Researcher: What surface does this binder cover?

Modeller: A helical face of a DksA/TraR C4-type zinc finger domain-containing protein from Burkholderiales, where nonpolar side chains lie among charged and polar ones. The structures and binding effects are computed, so they are plausible estimates rather than measurements.

Researcher: The target sequence is MSATLHPDPGLLATGVVHVDELKARLLARARELMAQDAVLRERLASQQSVTTNTFVAGTEGACATEADDEVIALLRHEQDELRAVQDALTRLAEGTYGACLECDEPIGAMRLSVLPEAALCVGCQGMAEHRAGHQASR

The starting binder, a 63-residue minibinder, is MFYDEDWNASILRLYAIAIRQLESKEDREKERKLDEVVHRLETGGDRNPPSVFDAIIDILEEA

Predicted structure:
């Protein structure tokens, strides 16, 4: 049955949310993020080795430091995304996936199909972004 | 040695997800495989977080 949407009858009555497909997407994304994180950490270690080997670090440190800062920023971003993906996988395992963590209302099938790791409905997400620029975990 | 605390936290978080899902499905065979993967990390002295993470993902994909 290739065309049948597969909602769990008691868990996801929010339309056409396919839990098994969302789980697979979240797992694939987690694998991607961890692989990218490993590459960035290896790149950072290599850049730090080059900086140590050049004795002009006092005058050239700004260039090397800027390259390190870019990699560190990418690592931070990737870790934040990985955390959100893992939190969504936790909600799938707990049976609470699809409910907004702030107001407990449905996040919505459309939002989840675009952003499976979403923890907040659109309204609560907007409030969290205004409050601090950093989103509180759950 | 420059293992980031974030790597360990990510693996432990994924392990917790896997345990919860496998207990819910009563899949003892995959629970044993999960325990073997984590045991390998602890006893091998070869701390390779990406390979452990991938192994847990593989188990979750099969569940």
């Amino acid at each position: 049955m290739s065309a049948t949407l597969h909602p769990d009858p008691g868990l996801l009555a929010t339309g056409v949310v396919h839990v098994d497909e969302l789980k697979a997407r979240l797992l694939a994304r987690a694998r991607e993020l961890m692989a990218q994180d490993a590459v960035l950490r290896e790149r950072l270690a290599s850049q730090q080795s080059v900086t140590t080997n050049t004795f002009v670090a006092g005058t050239e440190g700004a260039c090397a430091t800027e390259a390190d800062d870019e990699v560190i920023a990418l690592l931070r971003h990737e870790q934040d995304e990985l955390r959100a993906v893992q939190d969504a996988l936790t909600r799938l395992a707990e049976g609470t996936y699809g409910a907004c963590l702030e107001c407990d209302e449905p996040i919505g099938a459309m939002r989840l199909s675009v952003l499976p790791e979403a923890a907040l409905c659109v309204g609560c997400q907007g409030m969290a972004e205004h409050r601090a620029g950093h989103q509180a975990s759950r | 040695m420059f293992y980031d605390e974030d790597w360990n936290a990510s693996i432990l978080r994924l392990y917790a997800i896997a345990i919860r899902q496998l207990e819910s499905k009563e899949d003892r065979e995959k629970e044993r495989k999960l325990d073997e993967v984590v045991h390998r990390l602890e006893t091998g002295g070869d701390r390779n977080p990406p390979s452990v993470f991938d192994a847990i993902i593989d188990i979750l994909e099969e569940a």

For the first round, how does a binder with W7R, R13D and D54W compare with the start?

Modeller: It falls far short in predicted affinity. In the first helix, W7 lies against target M34, D37, A38 and R41, and R13 hydrogen-bonds to target Q86. In the third, D54 pairs with target R31. The variant has no reliable placement, so the blame cannot be divided, and the start remains the working design.

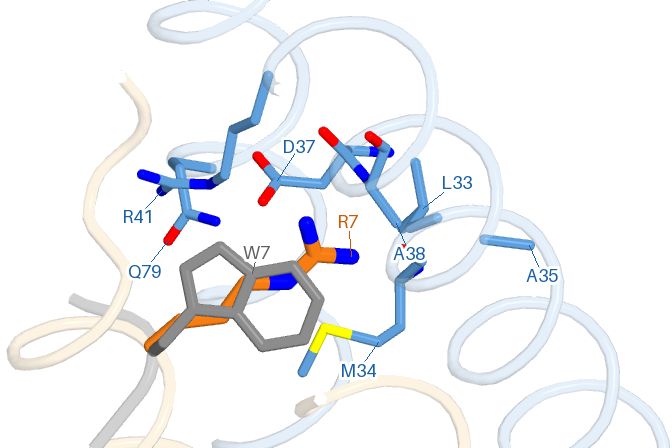
W7R laid onto the earlier pose near target M34, D37, A38 and R41, with the old side chain gray, the new one orange and target residues blue. Throughout, dashed lines are the polar contacts of just the one model drawn; a bond that most other predictions lack is treated as absent in the text.

Researcher: True or false: L14P with Q21K changes binding very little.

Modeller: False; predicted binding deteriorates. The original residues only graze the target, L14 at Q86 and Q21 at K23 and A93, and the variant's position is uncertain. Proline may disrupt the first helix, and lysine may repel target K23.

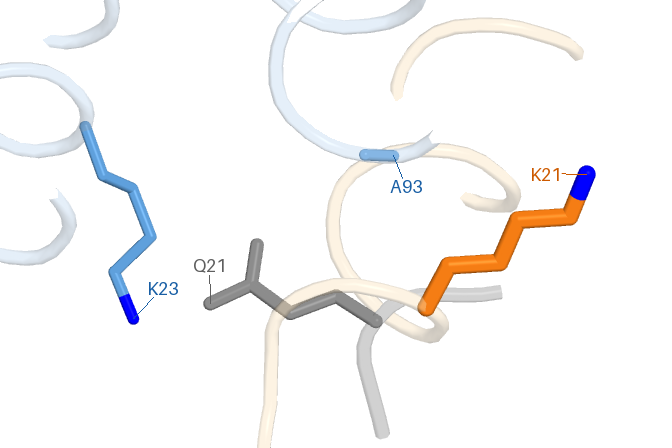
Q21K with target K23 and A93.

Researcher: Would I17L with E61R bind weaker or stronger?

Modeller: Much weaker, most likely, with no dependable pose. I17 nestles against target Q86, L89 and T90, while third-helix E61 touches target L27 and pairs with R31. Reversing that charge could turn attraction into repulsion, though leucine's different branching may also matter.

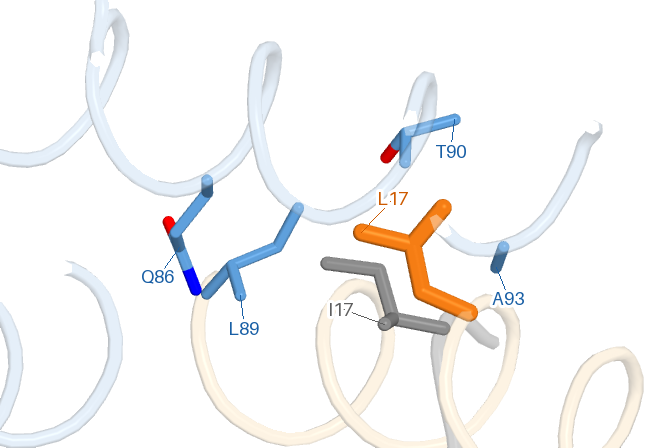
I17L laid onto the earlier pose near target Q86, L89, T90 and A93.

Researcher: Which binds more tightly, the working design or a variant with D6T, R13F and R20Y?

Modeller: The working design, by a wide predicted margin. D6 rests on target Q79, R13 bonds to target Q86, and R20 forms a salt bridge with target E94. Losing those polar partnerships may hurt, but the variant's placement is too doubtful to tell.

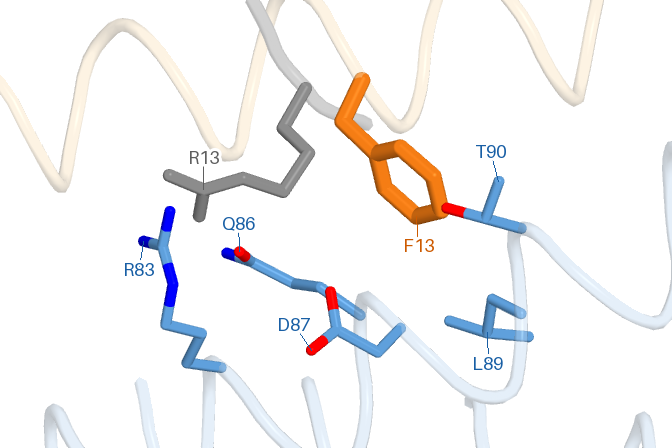
R13F with target R83, Q86, D87, L89 and T90.

Researcher: Sort S10T, L14M and Q21N together: stronger binder, weaker binder or no change?

Modeller: A far weaker binder, in the prediction. S10 has a backbone hydrogen bond with target Q86, while the other two are marginal contacts. Threonine's extra methyl might crowd the interface, but without a credible pose these mild substitutions leave the drop unexplained.

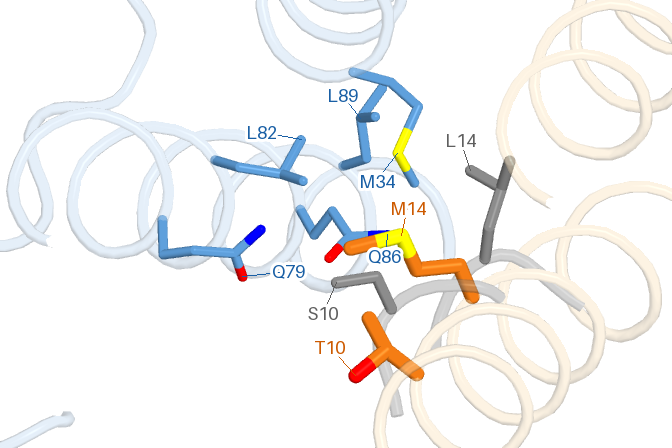
S10T and L14M laid onto the earlier pose near target M34, Q79, L82, Q86 and L89.

Researcher: Do I57V and L60R bring about stronger binding?

Modeller: No, modelled binding weakens sharply, and no clear docking emerges. Both third-helix residues cover target L27; I57 also touches target R31, and L60 has a backbone hydrogen bond with target K23. Shrinking one and putting positive charge on the other plausibly spoils a nonpolar patch flanked by basic residues.

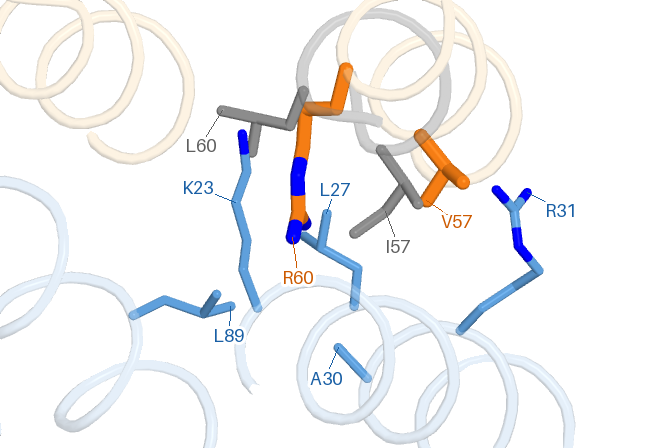
I57V and L60R laid onto the earlier pose near target K23, L27, A30, R31 and L89.

Researcher: How does D6S compare?

Modeller: It closely matches the working design in predicted affinity. Serine keeps the contact with target Q79 and adds a hydrogen bond to target R41. Some extra packing appears elsewhere, to no net benefit, so the mutation is not kept. The aspartate seems dispensable.

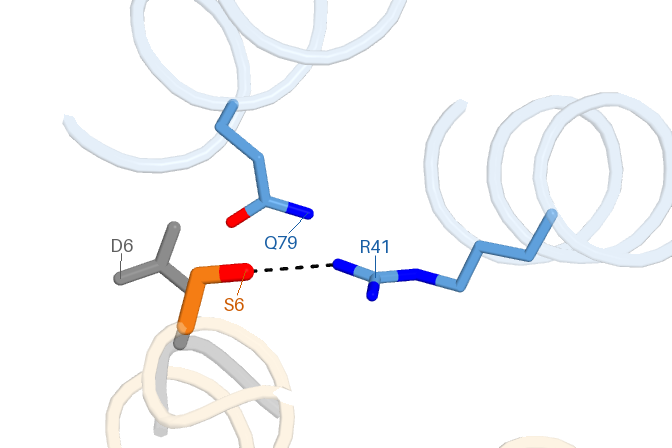
D6S with target R41 and Q79.

Researcher: True or false: I17V with D58Y makes little difference.

Modeller: False; computed binding deteriorates badly, and the pose becomes unreliable. Valine offers less surface to target L89 and T90, and tyrosine cannot replace third-helix D58's salt bridge with target R31. Either could be responsible.

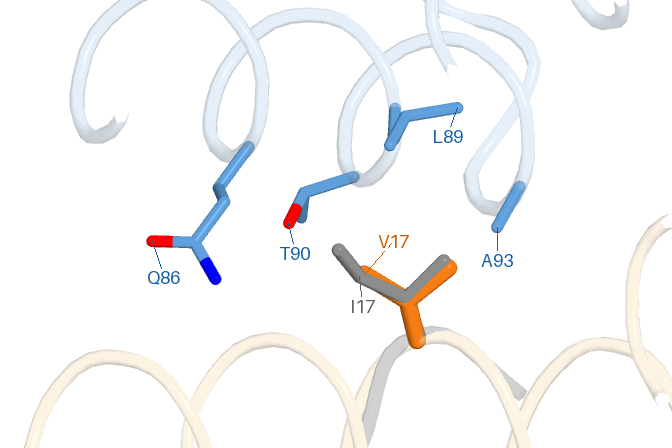
I17V with target Q86, L89, T90 and A93.

Researcher: Would D4A with F53Y bind weaker or stronger?

Modeller: Probably neither; the predictions are roughly equal. Alanine gives up D4's salt bridge with target R41. In the third helix, Y53 preserves the packing on target A30 and M34 and adds a hydrogen bond to Q86, while binder S10 and R13 lose theirs. Gains and losses may cancel, and the start stays.

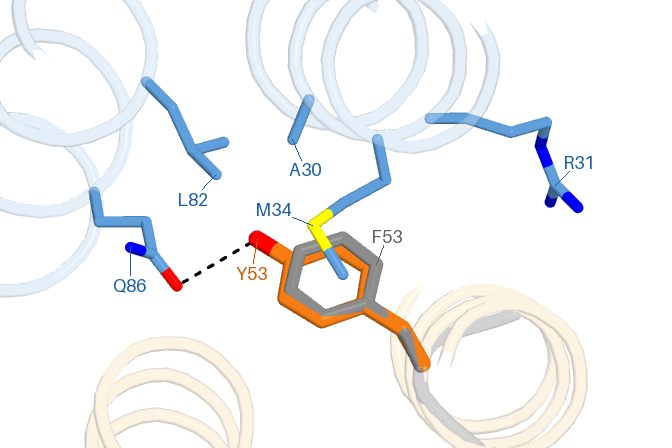
F53Y with target A30, R31, M34, L82 and Q86.

Researcher: Which binds more tightly, Q21E or the working design?

Modeller: The Q21E variant, according to the prediction. Where glutamine only brushes target K23, glutamate forms a salt bridge with it. This is the sole mutation, so charge pairing at the interface's edge is a likely cause. It joins the working design.

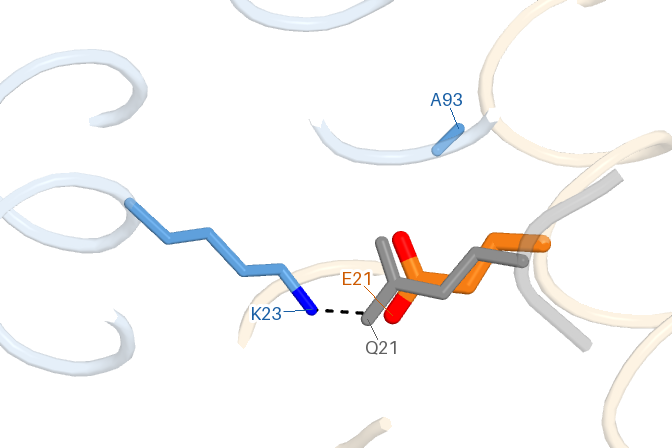
Q21E with target K23 and A93.

Researcher: Which bin suits F2P, E42R and F53Y together?

Modeller: No predicted change. Proline drops F2's contact with target I72, and binder position 42, in the second helix, has no lasting target contact either way. Y53 again bonds to target Q86, but loses touch with L82. None is carried forward.

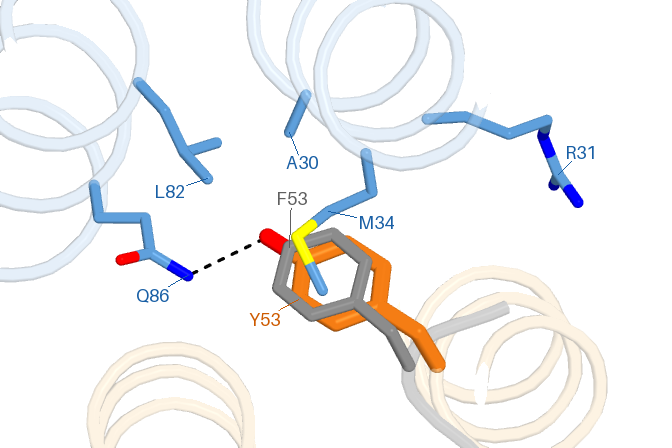
F53Y with target A30, R31, M34, L82 and Q86.

Researcher: Does Y15R strengthen binding?

Modeller: Yes, stronger binding is predicted, and the mutation is kept. Neither tyrosine nor arginine at this first-helix position makes a persistent contact with the target, so the contacts do not explain the gain.

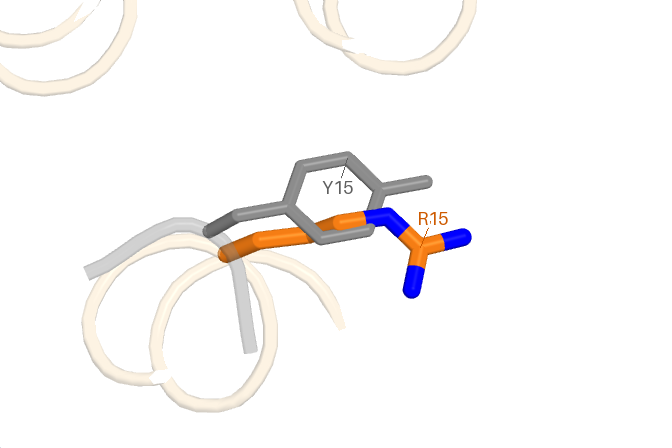
Y15R, with no target residue close enough to be drawn.

Researcher: How does R13Q compare?

Modeller: Its expected affinity is about that of the working design. Glutamine removes a positive charge beside target R83, still touches Q86, and hydrogen-bonds to D87 and T90. However, the hydrogen bond to target Q86 goes, as does one from binder S10 to target Q79. The trade appears even, and R13 stays.

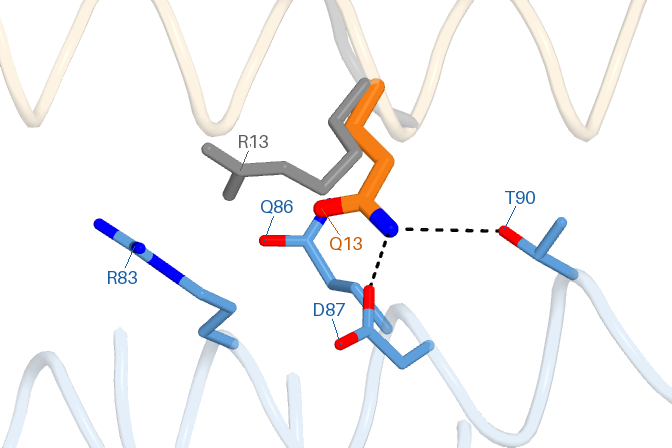
R13Q with target R83, Q86, D87 and T90.

Researcher: True or false: combining W7L, R13Q and F53Y changes little.

Modeller: False; predicted binding improves. Leucine keeps target M34 but gives up tryptophan's wider contacts, including a hydrogen bond to D37. Q13 bonds to target Q86, D87 and T90, and Y53 both leans on and bonds to Q86. The smaller leucine may let this network settle, but it is never tested alone. All three are kept.

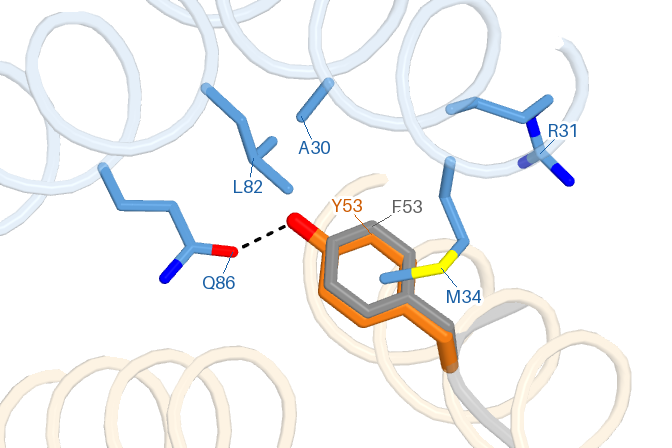
F53Y with target A30, R31, M34, L82 and Q86.

Researcher: Would Y3L with D54F bind weaker or stronger?

Modeller: Stronger, most likely. Early in the first helix, L3 retains the backbone hydrogen bond with target R41 but loses tyrosine's packing on R41 and L44. F54 exchanges a salt bridge with target R31 for a broader contact across R31, M34 and A35, and binder D4 pairs with target R41. More nonpolar burial may help, though the mutations are not separated. Both go forward.

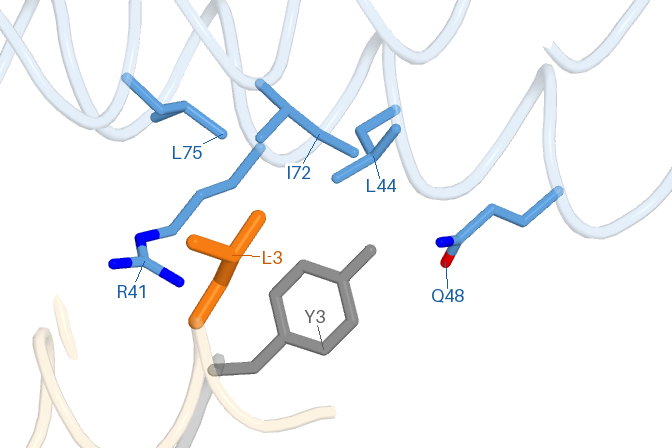
Y3L with target R41, L44, Q48, I72 and L75.

Researcher: Which binds more tightly, the working design or one with M1S, D6R and P50I?

Modeller: The variant, as modelled. R6 still rests on target Q79 and gains a salt bridge with D80. I50, in the third helix, covers target M34 and A38 as proline does, while the terminal serine loses a faint contact with target Q48. The new charge pair is a plausible contributor, but the credit belongs to the set, which is kept.

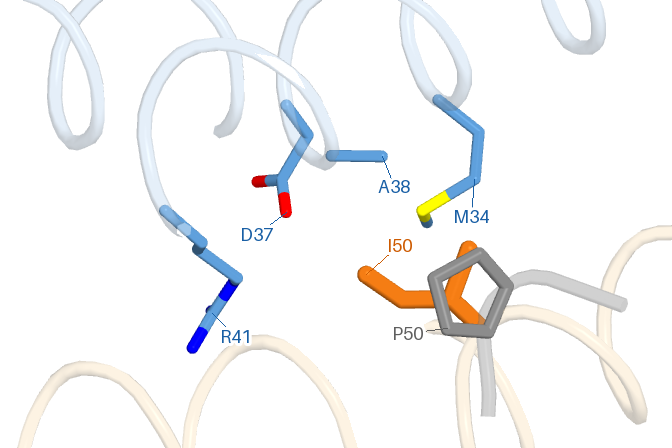
P50I with target M34, D37, A38 and R41.

Researcher: Where would you sort F2P, S24K and Y53H together?

Modeller: Under no predicted change. Proline loses F2's contact with target R76, while K24, in the first helix, makes a new hydrogen bond to the backbone of target A93. Histidine preserves tyrosine's contacts with target M34 and L82 and its hydrogen bond to Q86, though not the packing there. The working design stands.

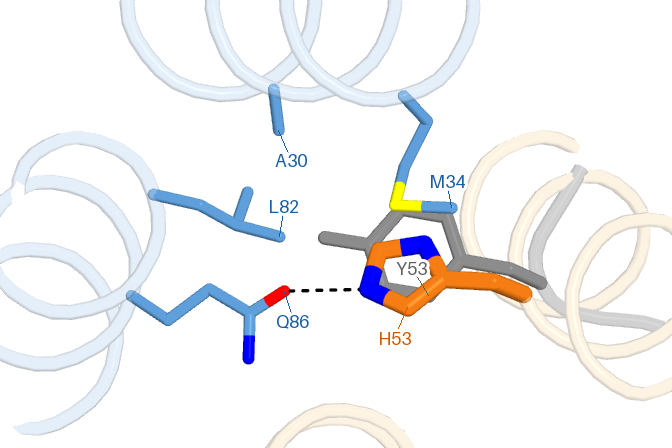
Y53H with target A30, M34, L82 and Q86.

Researcher: Which design comes out best overall?

Modeller: The one carrying M1S, Y3L, D6R, W7L, R13Q, Y15R, Q21E, P50I, F53Y and D54F. Its predicted binding is far better than the start's, and its interface is modelled with confidence.

Its sequence is SFLDERLNASILQLRAIAIRELESKEDREKERKLDEVVHRLETGGDRNPISVYFAIIDILEEA

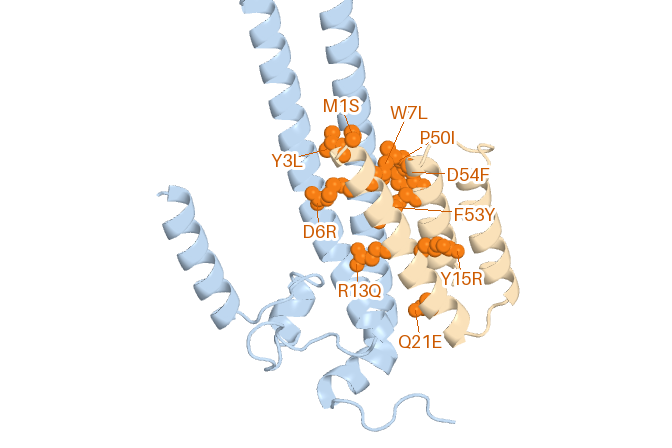
The whole final complex, with the target pale blue, the binder pale orange and side chains that differ from the start as orange spheres.

Researcher: So what does this target want from a binder?

Modeller: The predictions favor nonpolar cover for target M34, from binder L7, I50, F54 and an aromatic at 53, where phenylalanine, tyrosine and histidine all appear workable. Binder I57 and L60 cover the region around target L27 and R31, and I17 fits against target L89 and T90.

They also favor complementary charges around that core: binder E21 for target K23, D58 and E61 for R31, D4 for R41, and R6 for D80. Binder S10, Q13 and Y53 supply hydrogen bonds to target Q86, and R20 lies against target A93 and E94. Not every salt bridge seems essential, since those from binder positions 4 and 54 can be traded away.

The changes to avoid are proline in the middle of the first helix, positive charge facing target K23 or R31, and reshaping I17 or I57. Those warnings rest on combined mutations, so each is an inference about predicted binding.